A phenylalanine ringed by arginines marks the binding site on the target, the protein component of bacterial ribonuclease P. The binder is a helical minibinder of 87 residues. All structures and outcomes here come from a structural model, so they are plausible predictions that have not been checked by experiment.

Target: MALPKANRLKSRKDFQAVFREGIRRNGSYLTLRALKPLYSRKPSLDTATQTTQPIESVHISSIRIGISISTKVSKRAVVRNRIKRQITSALYSLLPRLAPGWRLVFIVKPTAAESKCVSPQFLQELEQLLAQAEVFDGNS

Starting binder: HMEEKIKEIEEQSKKVLINESNEGGYKKLYNLLKTVAKSEKQADDLFFMFVQLVIANDAELEDEEEIAIKVAKKFIKLVRKFLKENQ

At the start, binder Y26 on helix 2 and V51, V54 and I55 on helix 3 surround that phenylalanine, target F19. Binder Y30, F47 and F48 lie along the same target helix, among its R12, Q16 and R20. Each trial is made from the working design, the best so far, and compared with it.

Trial 1, F47Y, ranks far lower. Binder F47 rests against target Q16 and R20, but with tyrosine the model finds no reliable placement for the binder. There may be no room for the added hydroxyl, though no trustworthy structure is available to check. F47 stays.

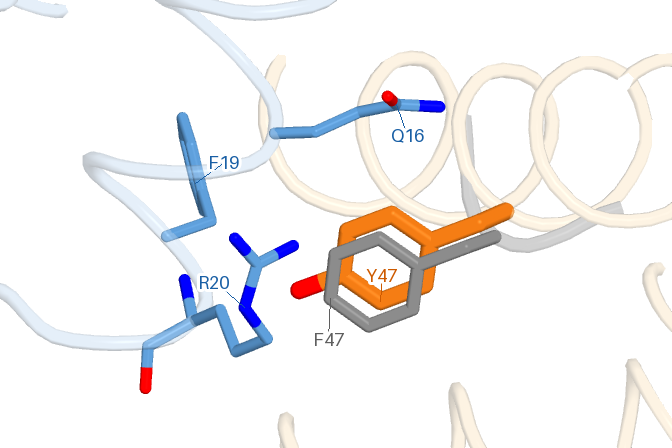
F47Y beside target Q16, F19 and R20, with the old side chain gray, the new one orange and target residues blue. In every panel, a dashed line is a polar contact in that particular model; some don't hold up in repeat predictions, and the text doesn't count them.

Trial 2, Y26E+F48H, leaves the ranking about where it was. Binder Y26 touches target F19 and R20 and hydrogen-bonds to R33; glutamate keeps F19, loses R20 and forms a salt bridge with R33. Histidine at binder position 48 still meets target R12 but no longer Q16. The new charge pair may offset the lost packing. Neither mutation is kept.

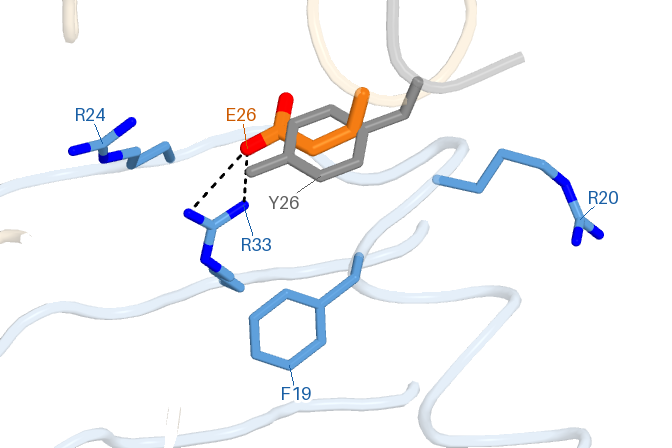
Y26E with target F19, R20, R24 and R33.

Trial 3, F48D+E62F, is predicted to bind about as well as the working design. The aspartate gives up target Q16 but stays against R12 and pairs with its charge, plausibly an even trade. Further along helix 3, binder E62 only grazes target K109, and phenylalanine there finds no lasting partner. The starting sequence remains the working design.

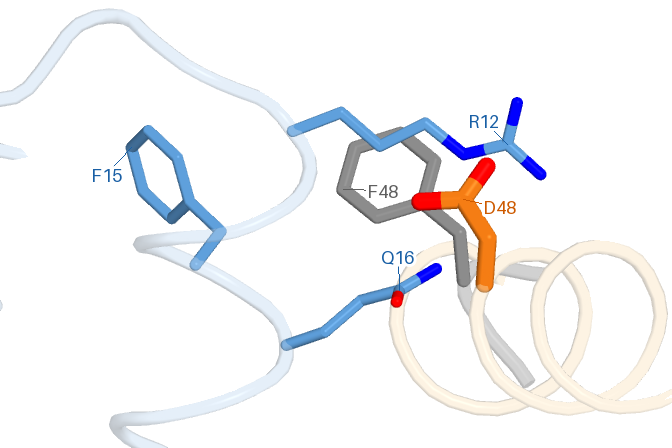
F48D with target R12, F15 and Q16.

Trial 4, E20L, is predicted to bind far more tightly. This binder loop position lies against target R24 before and after, but with leucine its backbone also hydrogen-bonds to target R33. Elsewhere, binder E60 gains a salt bridge with target K72. Arginine has a hydrocarbon stem beneath its charged tip, and leucine probably suits that stem in a way that settles the loop. E20L is carried forward.

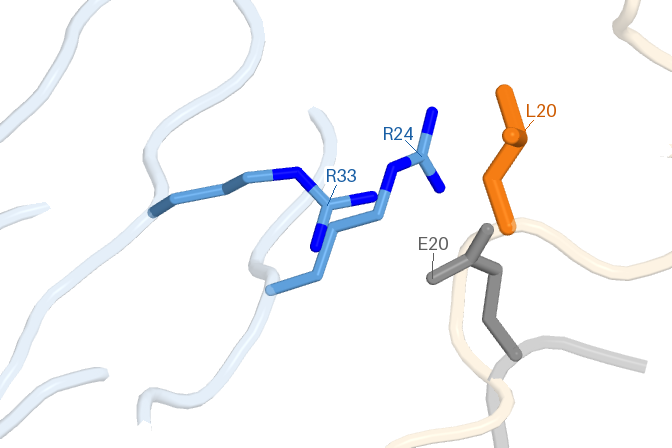
E20L with target R24 and R33.

In trial 5, L20F+D58T ranks far lower. Phenylalanine still leans on target R24, but the backbone bond to R33 disappears. On helix 3, binder D58 has a salt bridge with target R24, a hydrogen bond to T31 and contact with I107; uncharged threonine retains only I107. Binder F48 also leaves target F15, and new hydrogen bonds from binder D44 to target R12 and binder E62 to target T31 evidently do not compensate. Either mutation could be responsible, and both are dropped.

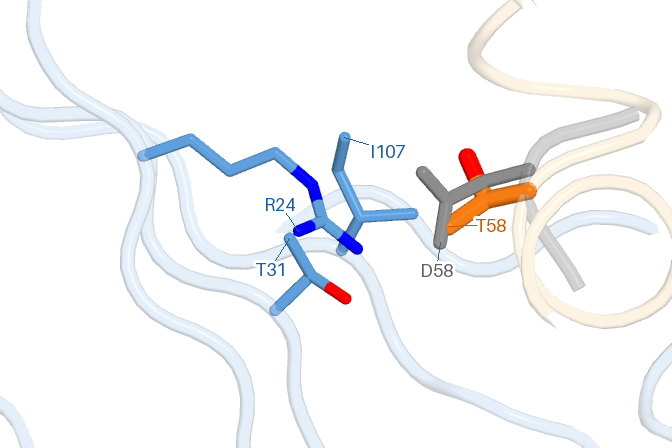
D58T with target R24, T31 and I107.

Trial 6, F48W, ranks higher. In the working design, binder F48 contacts target R12 and F15, and tryptophan holds these while also reaching Q16. Its larger ring seems to cover more of this face of the target helix. F48W joins E20L.

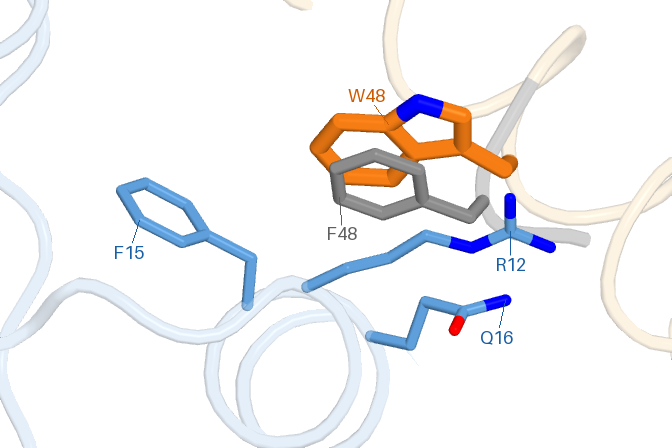
F48W with target R12, F15 and Q16.

Trial 7, L20E, is predicted to bind more weakly. The restored glutamate only brushes target R24 and lacks the backbone bond to R33. Binder S21 and D58 also lose their hydrogen bond and salt bridge, respectively, to target R24. Leucine appears to organize its neighbors around this arginine better than an opposite charge does, and it stays.

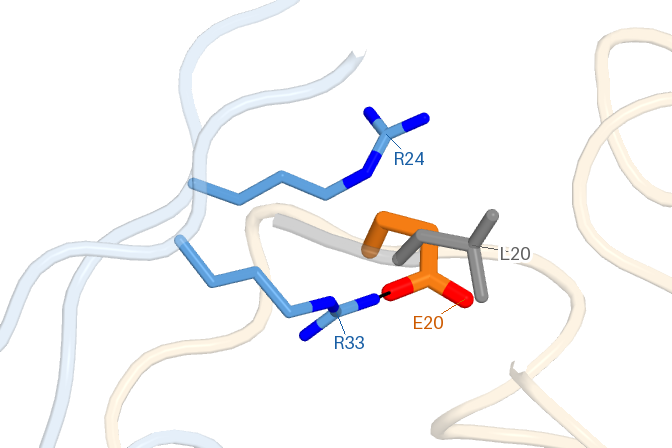
L20E with target R24 and R33.

With Y30V+W48K, trial 8 is predicted to bind far worse. Binder Y30 lies against target R20, which the short valine scarcely reaches. Lysine gives up the tryptophan's contacts with target R12 and F15, only skims Q16, and brings positive charge to an already positive patch. Binder K27 loses its salt bridge with target E21, binder F47 leaves target R20 and binder S21 releases target R24, although I55 and D58 on helix 3 gain some packing. Lost aromatic surface is the likely cost, but it cannot be divided between the mutations. Neither is kept.

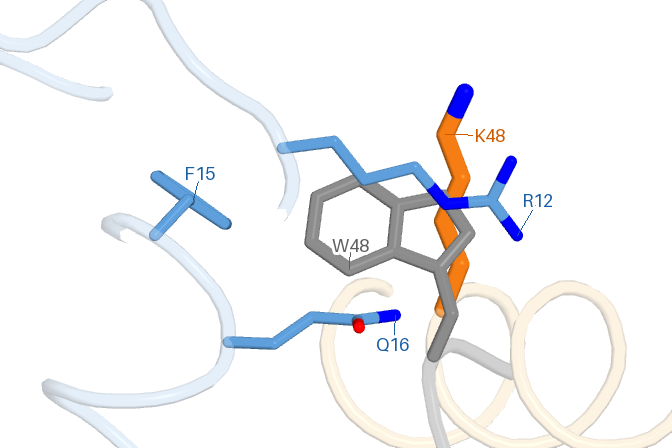
W48K with target R12, F15 and Q16.

Trial 9, Y26D, ranks lower. Aspartate still touches target F19 and R20, but a salt bridge replaces the tyrosine's packing and hydrogen bond with R33. Although binder F47 gains contact with target F19, the binder loop loses its hydrogen bonds from L20 to target R33 and from S21 to target R24. Since glutamate is tolerated in trial 2, in a paired change without L20, the trouble may be aspartate's shorter reach or a disturbance of the leucine-bearing loop. Y26 stays.

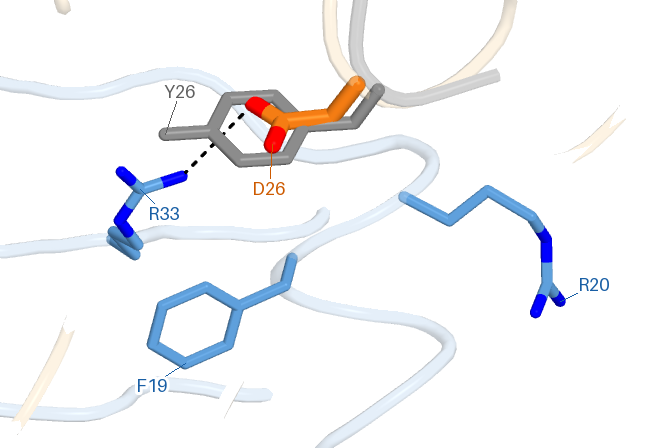
Y26D with target F19, R20 and R33.

Trial 10, S21E, is predicted to bind worse. In the binder loop, serine's hydrogen bond to target R24 becomes a salt bridge, while neighboring L20 loses its backbone bond to target R33. Accommodating the longer side chain may pull the loop out of position. Serine is retained.

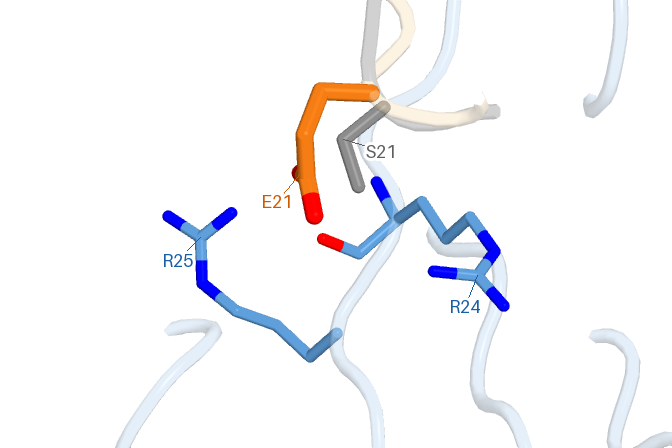
Binder mutation S21E with target R24 and R25.

For trial 11, I55M+A56E, the prediction is tighter binding. Binder I55 touches target F19 and I107, and the longer, flexible methionine extends to F15 and S68 as well. Binder A56 has a backbone hydrogen bond to target K72, whereas glutamate makes only glancing contact with S70 and K72. Binder D58 settles against target T31, while binder S21 loses its bond to target R24 and binder K27 its packing against target E21. Methionine filling the space between the target's helix and sheet is a reasonable explanation, but neither mutation is tested alone. Both are carried forward.

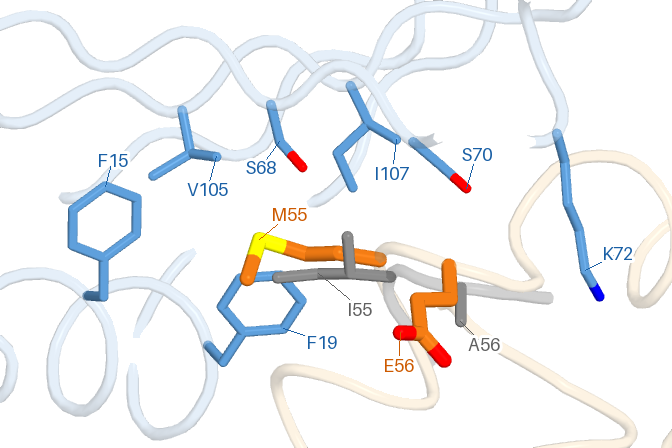
I55M+A56E with target F15, F19, S68, S70, K72, V105 and I107.

Trial 12, D63K, ranks higher. Neither residue at this helix 3 position has a persistent contact with the target, so the contacts do not explain the gain. Lysine might ease repulsion within an acidic stretch of the binder. D63K enters the working design.

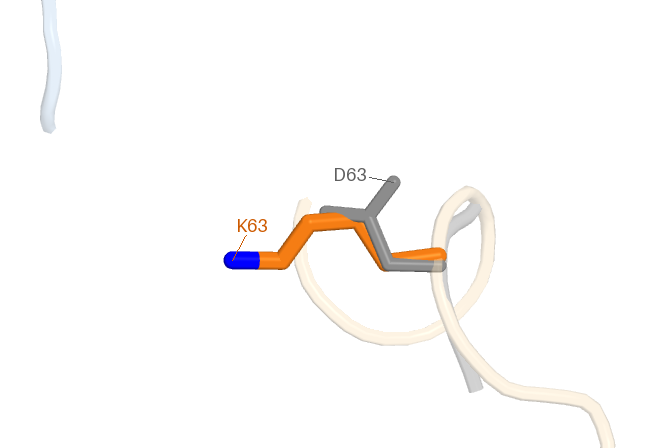
D63K, with no target residue near enough to draw.

Trial 13, E64D, makes no appreciable difference to the ranking. This binder loop position does not engage the target with either acid, and binder E62 stops packing against target R24 at no evident cost. E64 is retained.

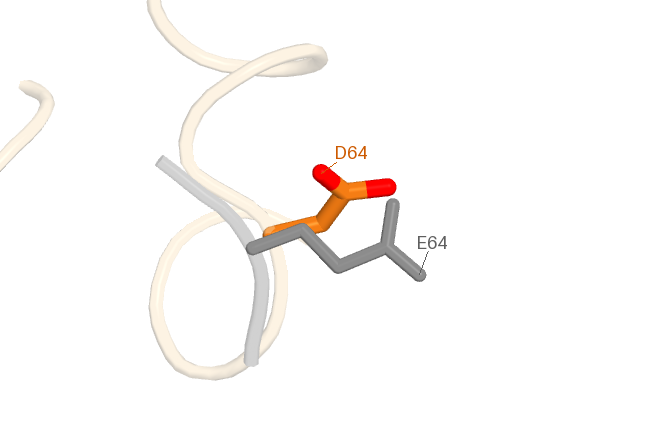
E64D, with no target residue near enough to draw.

In trial 14, K27D is predicted to bind more weakly. From helix 2, binder K27 lies along target R20 and forms a salt bridge with target E21. Aspartate exchanges these for a salt bridge with target R20. Lysine probably fits better because its long chain supplies packing as well as charge, and it stays.

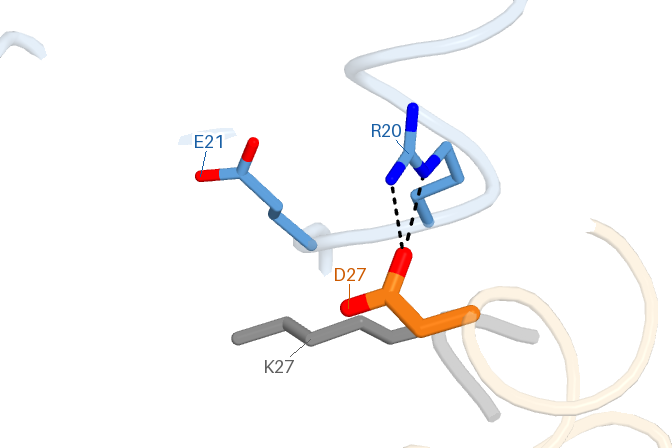
K27D with target R20 and E21.

Trial 15, I9T, ranks about level with the working design. The position is on binder helix 1, and neither side chain holds any steady contact with the target. The mutation is not kept.

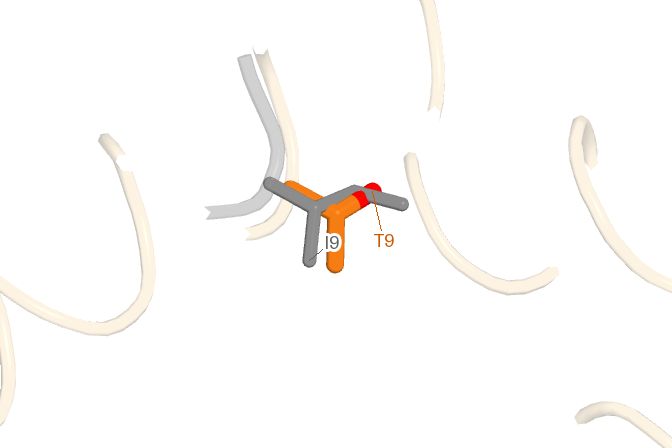
I9T, with no target residue near enough to draw.

Trial 16, L20R, ranks lower. The binder's new arginine preserves the packing against target R24 and the backbone bond to R33, but places its positive charge close to that of R24. Binder Y26 loses its hydrogen bond to target R33, and binder D58 and E62 lose packing against target T31 and R24, respectively. Repulsion probably unsettles the surrounding network, and leucine is kept.

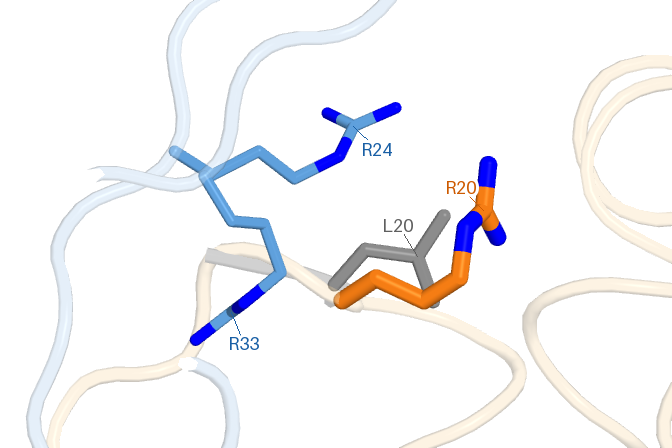
Binder mutation L20R with target R24 and R33.

The best design overall carries E20L+F48W+I55M+A56E+D63K. It ranks far higher than the start, and its interface is modelled with confidence.

Final binder: HMEEKIKEIEEQSKKVLINLSNEGGYKKLYNLLKTVAKSEKQADDLFWMFVQLVMENDAELEKEEEIAIKVAKKFIKLVRKFLKENQ

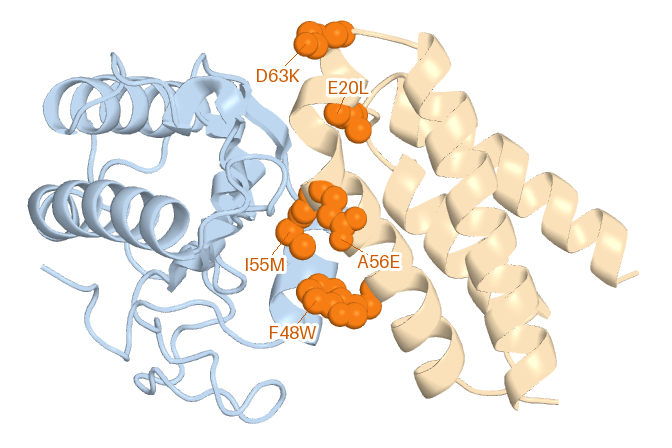
The final complex, with the target pale blue, the binder pale orange and side chains that differ from the start as orange spheres.

Against this target, the predictions favor broad nonpolar coverage of the helix bearing F19. Binder Y26, V51, V54 and M55 enclose that ring, with the methionine, introduced together with E56, reaching across to the target's sheet. Aromatic side chains cover the rest of the helix: binder W48 spans target R12, F15 and Q16, while binder Y30 and F47 meet target R20. In the binder loop, the preference is for leucine at position 20 and a small serine beside it, an arrangement that allows a backbone hydrogen bond to target R33. Charge pairs border this core, linking binder K27 to target E21, D45 to target R12, D58 and E62 to target R24, and E60 to target K72.

The predictions disfavor a hydroxyl on binder F47, either charge at position 20, and replacing the rings at positions 30 and 48 together with valine and lysine. They also give no support to adding acids simply because the target is rich in arginine: new salt bridges from binder positions 21, 26, 27 and 48 come with lost packing or hydrogen bonds, and those designs rank level at best.